Side-chain changes in a minibinder against a Geodermatophilaceae plastocyanin

The target is a plastocyanin from Geodermatophilaceae, one of a family of small copper proteins that carry electrons.

Target sequence: MSRSHSSRSRTSARLRPAASALLLAGTLAVTAACGMESDTGSAAPAPSSSSPSSSSPSSSTASEPAAPSAPESAVQTITATEEDFSISVDQDSVPAGSYEIEALNSGGASHNLIVERDGEDVAATEILSPGGSETLTVDLEPGEYVFYCSVGAHRSMGMEITIEVT

The binder is a helical miniprotein of 65 residues.

Starting design: DDFYDYLLELMERIILYFKRLLAYLKRAGAPYAYSLLKAEYKYFLRFYEAVEEERRRRRRRRRRR

A model of the two together, with the target as the first chain:
Amino acid sequence: MSRSHSSRSRTSARLRPAASALLLAGTLAVTAACGMESDTGSAAPAPSSSSPSSSSPSSSTASEPAAPSAPESAVQTITATEEDFSISVDQDSVPAGSYEIEALNSGGASHNLIVERDGEDVAATEILSPGGSETLTVDLEPGEYVFYCSVGAHRSMGMEITIEVT
Amino acid sequence: DDFYDYLLELMERIILYFKRLLAYLKRAGAPYAYSLLKAEYKYFLRFYEAVEEERRRRRRRRRRR
């Protein structure tokens, strides 16, 4: 004899988009005078279980044996951080040379990074989802460059910055 | 489709109003209200991004004809 448990058919009452409209109206009741409070300051830090930490920094001092060819300088880096809807760079005036331009999408919308010179695109990333990144390798010559986002109307919304190359 | 173009244009205008209000709350020294509005803004951006992606997906399919 099998016992049958009454399986309730779950009528999933999915909340409608109207509930989202109610949440927007609720934000008008602003209590502006709050003290700073970290909202999850009681989360005990779990001990990290990183077991093999070979933390020997290799301090390699090259004692000066005469190197016959001077090593060329490391490729320089520009970090372009994309927000909604702005671009900031860690350097906006740089010497000419070879660069790795890291585009980091720190916003909630999709963005790309276009490098423009004299009205022409000289490098471009793919479209980066939120949290995505891509690195462009570009030779920068003296003059002005523009970094911008070509997604939708994002450029006109503020996603453009000028880089001076000297 | 013109529908997605119209919808995205409208949502972009809403985004600009969000940014203006967030800037105002920051100048006004209202950090709690700023944080609440910023959370609503981030949620709206996720919806905007989904609509933007759908338009890109539809345009790619049309170009493959």

The site is made mostly of loops, including target residues Asp84, Phe85, Ala109, Ser110 and Ile127, together with the helical residues His154 and Met157. In the starting design, the binder's first helix meets it through Glu12, Ile15 and Lys19, and its second through Leu45, Tyr48, Glu49, Glu52 and Arg56.

All structures and changes in binding described here are computed, and none is measured in the laboratory. Each variant alters one binder residue and is compared with the reference, the best design up to that point.

(1) Changing Lys19 to Ala in the binder's first helix lowers predicted affinity. The lysine donates a hydrogen bond to the backbone of target Asp84, and with alanine the model cannot place the binder reliably. A methyl group is probably too short to reach the target from here. The starting design remains the reference.

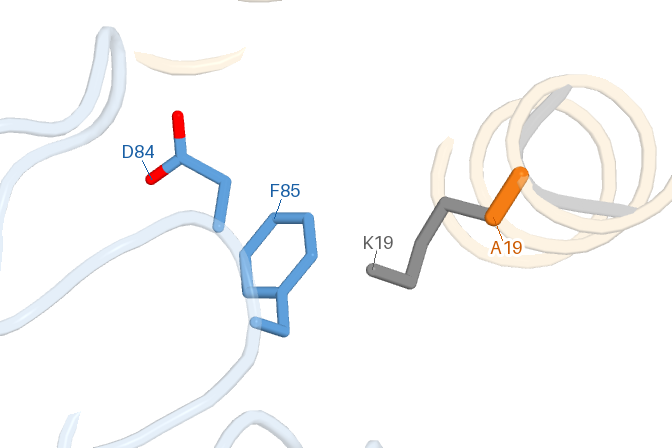
Lys19 to Ala near target Asp84 and Phe85, overlaid on the earlier pose, with the old side chain gray, the new one orange and target residues blue. Dashes in these pictures mark polar contacts in a single prediction; the text follows the consensus of the predictions, so the two can differ.

(2) Changing Leu45 to Val in the second helix raises predicted affinity greatly. Leucine rests against target Asp84 and Phe85, while valine keeps these contacts and also meets Gly108 and Ala109. The binder shifts, and its Lys19 trades the backbone of Asp84 for hydrogen bonds to the backbones of target Phe85 and Met157. The shorter side chain may let the helix settle closer to the loops. This variant becomes the reference.

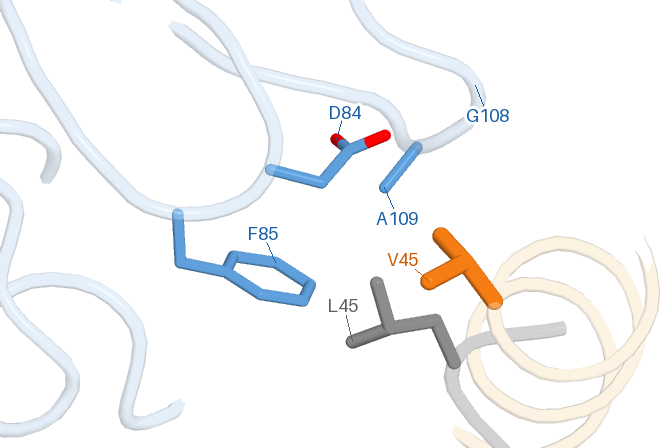
Leu45 to Val, with target Asp84, Phe85, Gly108 and Ala109.

(3) With Tyr41 changed to Thr, the variant ranks far worse. In the reference, this second-helix tyrosine forms a hydrogen bond with the backbone of target Asp84, but the threonine variant has no dependable placement. Threonine also carries a hydroxyl, so the likelier deficit is the reach and broad surface of the ring. Tyr41 stays.

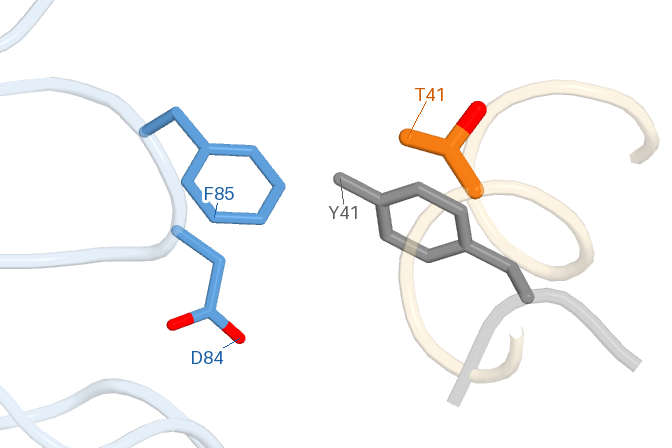
Tyr41 to Thr, with target Asp84 and Phe85.

(4) Changing Tyr41 to Phe is expected to enhance affinity. The hydrogen bond to the target's Asp84 backbone disappears, the binder moves, and the ring lies against Asp84 and Phe85. Together with the threonine result, this suggests that the ring is the useful part, and that the hydroxyl may not repay the cost of leaving water. The new reference carries Phe41 and Val45.

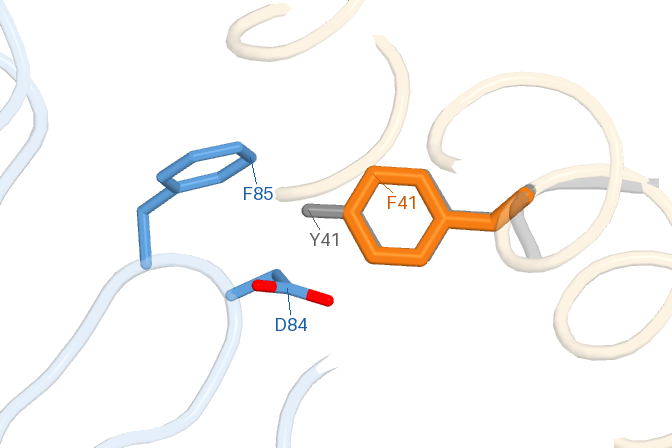
Tyr41 to Phe beside target Asp84 and Phe85, with the old binder overlaid on the new pose.

(5) When Glu12 in the first helix is changed to Lys, predicted binding is sharply reduced. Glutamate lies against target Met157, and lysine leaves the position of the binder uncertain. The reversed charge or the longer chain may be responsible, although the glutamate has no salt bridge with the target to explain so large an effect. The change is discarded.

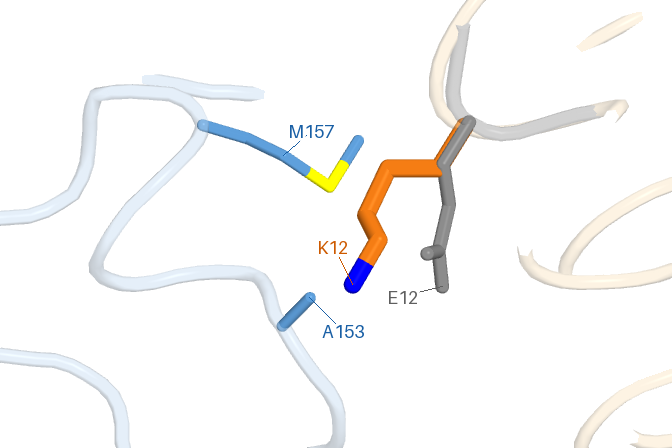
Lys in place of Glu12, overlaid on the earlier pose near target Ala153 and Met157.

(6) Changing Val45 to Gln makes the design much less likely to bind, by the model. Valine sits against target Asp84, Gly108 and Ala109, whereas no convincing complex emerges with glutamine. A longer side chain ending in a polar amide plausibly crowds this spot and finds no partners to replace water. The reference keeps Val45.

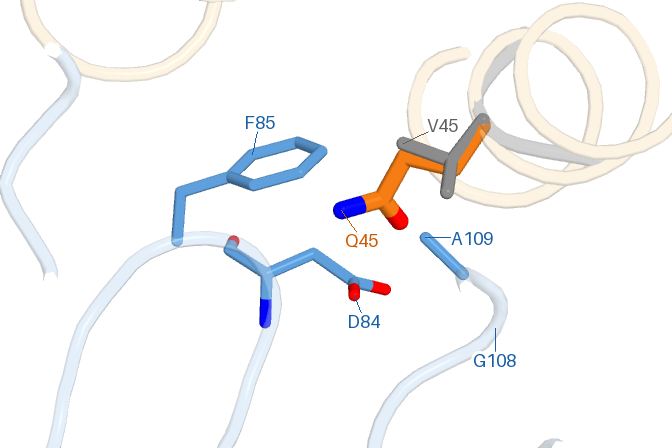
Val45 to Gln on the earlier pose, with target Asp84, Phe85, Gly108 and Ala109.

(7) Changing Glu12 to Thr leaves predicted binding essentially unchanged. The binder adjusts its position, and threonine touches target Met157 as glutamate does. A negative charge therefore seems unnecessary here, which points to lysine's own charge or length as the problem in variant 5. With no clear gain, Glu12 is retained.

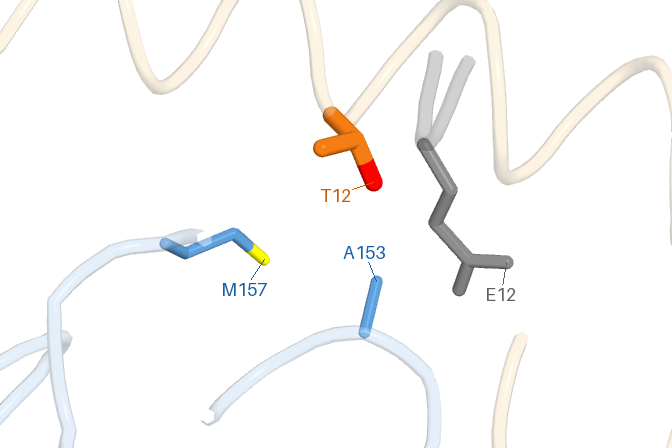
Glu12 to Thr, with target Ala153 and Met157.

(8) For Arg56 to Leu, further along the second helix, predicted affinity is much lower. In the reference the arginine makes a hydrogen bond to target Ser110, and the leucine variant cannot be positioned with confidence. Leucine is shorter and has no polar group, so it probably cannot secure this end of the interface. Arg56 is kept.

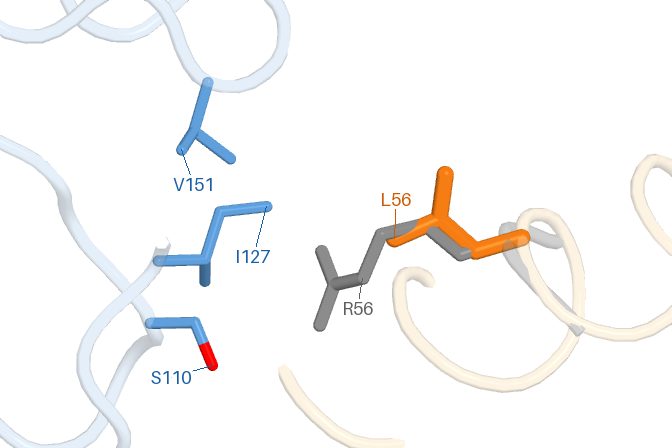
Arg56 to Leu on the earlier pose, with target Ser110, Ile127 and Val151.

(9) The change of Val45 to Arg ranks far worse than the reference. Valine's close fit against target Asp84, Gly108 and Ala109 gives way to an unreliable model of the complex. Arginine could in principle pair with Asp84, but the space appears too tight for it, as leucine and glutamine also suggest. Valine remains.

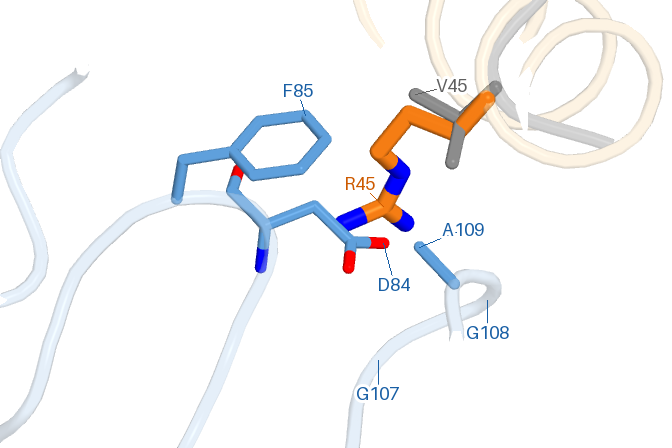
Val45 to Arg on the earlier pose, with target Asp84, Phe85, Gly107, Gly108 and Ala109.

(10) Changing Tyr48 to Leu in the second helix is expected to reduce affinity. Tyrosine both leans on target Phe85 and forms a hydrogen bond with target His154. Leucine preserves the Phe85 contact in a shifted pose but cannot bond to the histidine. Since ring and hydroxyl go together, this variant alone cannot tell which matters. The reference stands.

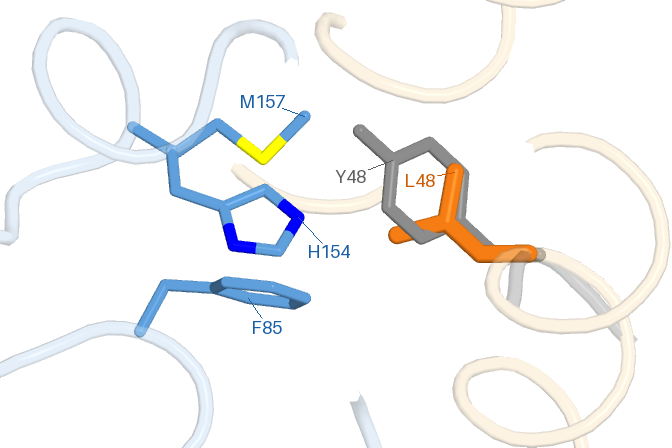
Tyr48 to Leu near target Phe85, His154 and Met157, with the old binder overlaid on the new pose.

(11) With Lys19 changed to Val, predicted binding falls steeply. The lysine now forms hydrogen bonds with the backbones of target Phe85 and Met157, and valine yields no trustworthy arrangement of the two proteins. Like alanine, it is probably too short to span the gap, and its early branching suits a helix poorly. The change is not adopted.

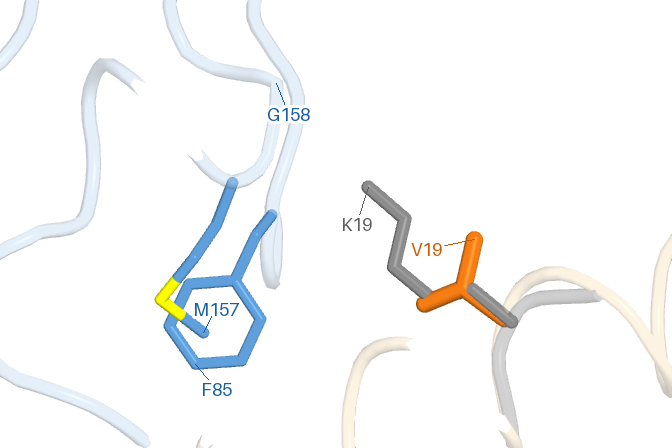
Lys19 to Val on the earlier pose, with target Phe85, Met157 and Gly158.

(12) The variant with Arg57 changed to Lys ranks about level with the reference. Neither side chain makes a lasting contact with the target from this second-helix position, although the modelled pose moves. The result is consistent with an exchange of like charges away from the interface. Arg57 stays.

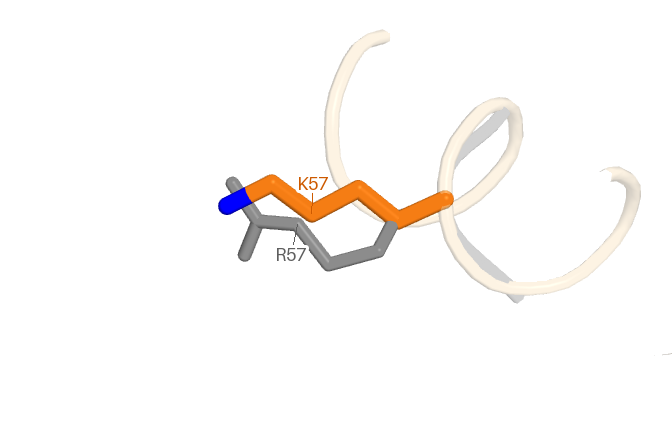
Arg57 to Lys, with the old binder overlaid on the new pose and no target residue near enough to draw.

(13) Changing Tyr48 to Phe gives a lower predicted affinity. The ring still meets target Phe85 as the binder shifts, but the hydrogen bond to target His154 is gone. Only the hydroxyl has been removed, so that bond is the likely loss, in contrast to position 41, where the same change helps. Tyrosine is retained.

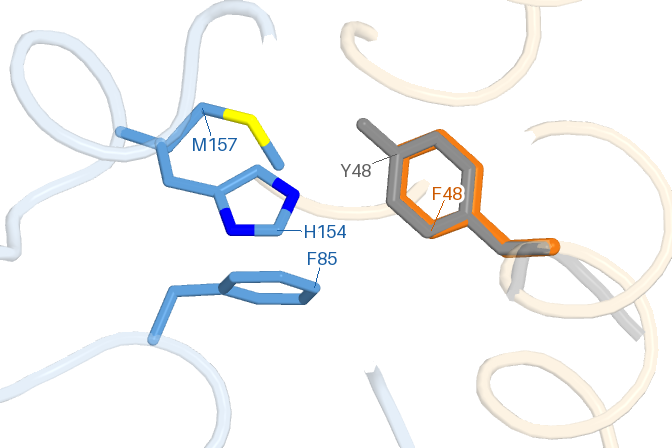
Tyr48 to Phe near target Phe85, His154 and Met157, with the old binder overlaid on the new pose.

(14) Changing Tyr48 to Thr is expected to reduce affinity severely. In place of tyrosine's contacts with target Phe85 and His154, the model offers no firm binding position. Threonine's hydroxyl probably sits too near the helix to reach the histidine, and its small side chain would cover less of Phe85 than leucine or phenylalanine does. Tyr48 again stays.

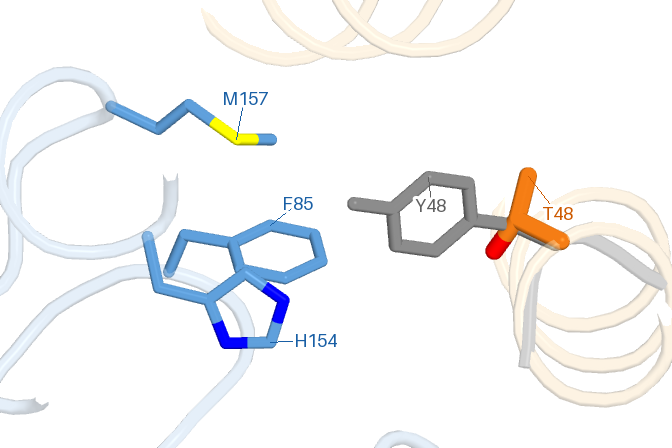
Thr in place of Tyr48, overlaid on the earlier pose with target Phe85, His154 and Met157.

(15) When Lys19 is changed to Met, predicted binding is improved. The hydrogen bonds to the backbones of target Phe85 and Met157 are given up, and methionine nestles against Phe85 in a shifted pose. It has much of lysine's reach, which alanine and valine lack, and its uncharged chain plausibly suits the aromatic neighbour better. Met19 joins Phe41 and Val45 in the reference.

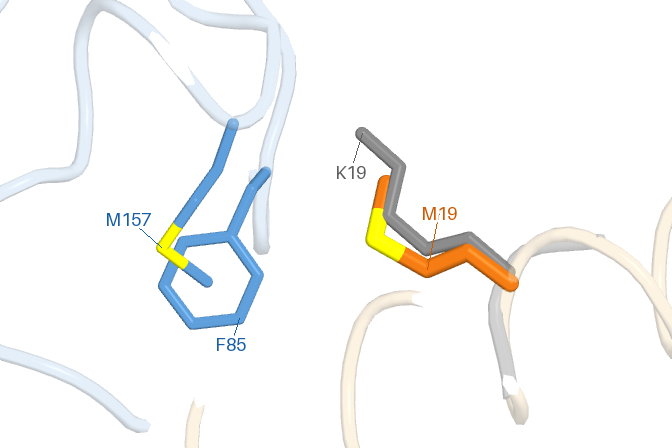
Lys19 to Met beside target Phe85 and Met157, with the old binder overlaid on the new pose.

(16) Changing Phe41 to Val leaves the design far less likely to bind, according to the model. Phenylalanine covers target Asp84 and Phe85, while the valine variant finds no well-defined position on the target. Valine is nonpolar but about as small as threonine, which supports the inference that this position needs a large side chain. Phe41 is kept.

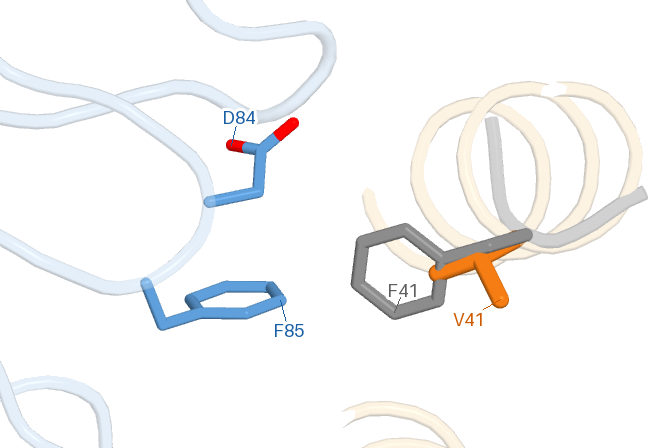
Phe41 to Val on the earlier pose, with target Asp84 and Phe85.

(17) Glu12 to Lys, now made in the reference containing Met19, again ranks far worse. Glutamate still touches target Met157, and lysine once more leaves the complex poorly defined. The penalty thus persists without a nearby lysine at binder position 19, though the contacts do not reveal its cause. The reference is unchanged.

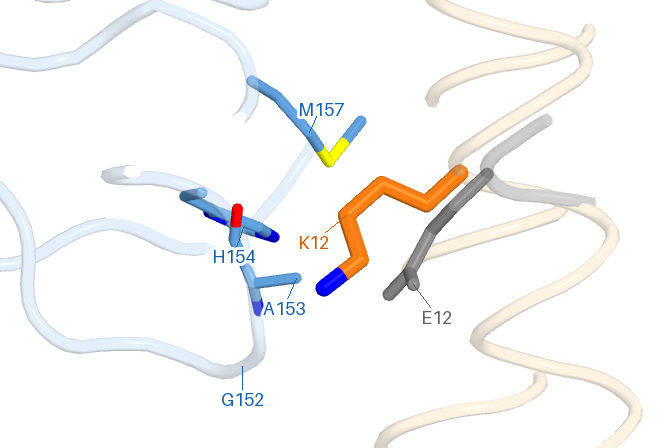
Glu12 to Lys on the earlier pose, with target Gly152, Ala153, His154 and Met157.

(18) Changing Ile15 to Val in the first helix reduces predicted binding. Both side chains contact target Phe85 and Met157, but with valine the binder shifts and its Tyr48 loses the hydrogen bond to target His154. Isoleucine's extra carbon may fill the space that holds the binder in line for that bond. Ile15 is retained.

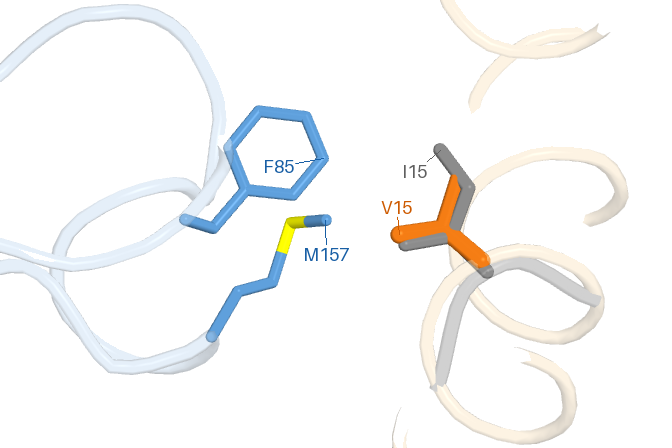
Ile15 to Val near target Phe85 and Met157, with the old binder overlaid on the new pose.

The best design overall is variant 15, which combines Leu45 to Val, Tyr41 to Phe and Lys19 to Met. It ranks far better than the starting design, and its interface is predicted with confidence.

Final design: DDFYDYLLELMERIILYFMRLLAYLKRAGAPYAYSLLKAEFKYFVRFYEAVEEERRRRRRRRRRR

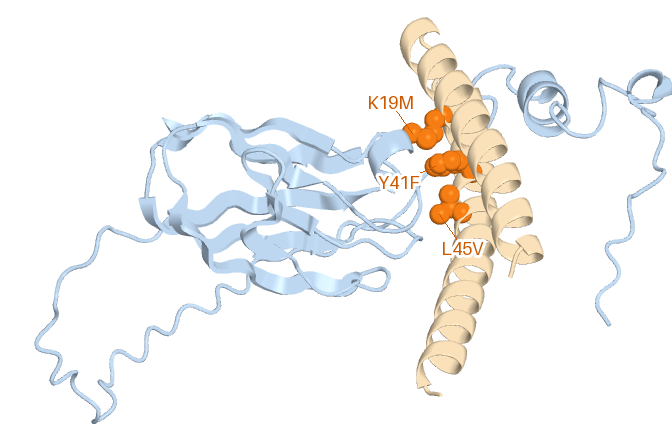
The final complex, with the target pale blue, the binder pale orange and the side chains that differ from the start as orange spheres.

The predictions favor a nonpolar cluster around target Phe85, formed by binder positions 15, 19, 41, 45 and 48, with each side chain sized to its place. Position 15 prefers isoleucine to valine, position 19 a long, uncharged methionine, and position 41 an aromatic ring without a hydroxyl. Position 45, against target Gly108 and Ala109, prefers compact valine. Binder Glu12, Ile15 and Leu16 cover target Met157, and position 12 accepts threonine about as well as glutamate.

Beside this cluster, the predictions favor polar groups that reach specific partners: binder Tyr48 for target His154, and binder Arg56 for target Ser110. Binder Glu52 and Glu49 also form hydrogen bonds with His154 and Ser110, respectively, but their importance is untested. The changes to avoid, by the model, are short side chains at 19, 41 and 48, long or polar ones at 45, lysine at 12, leucine at 56, and removal of the Tyr48 hydroxyl.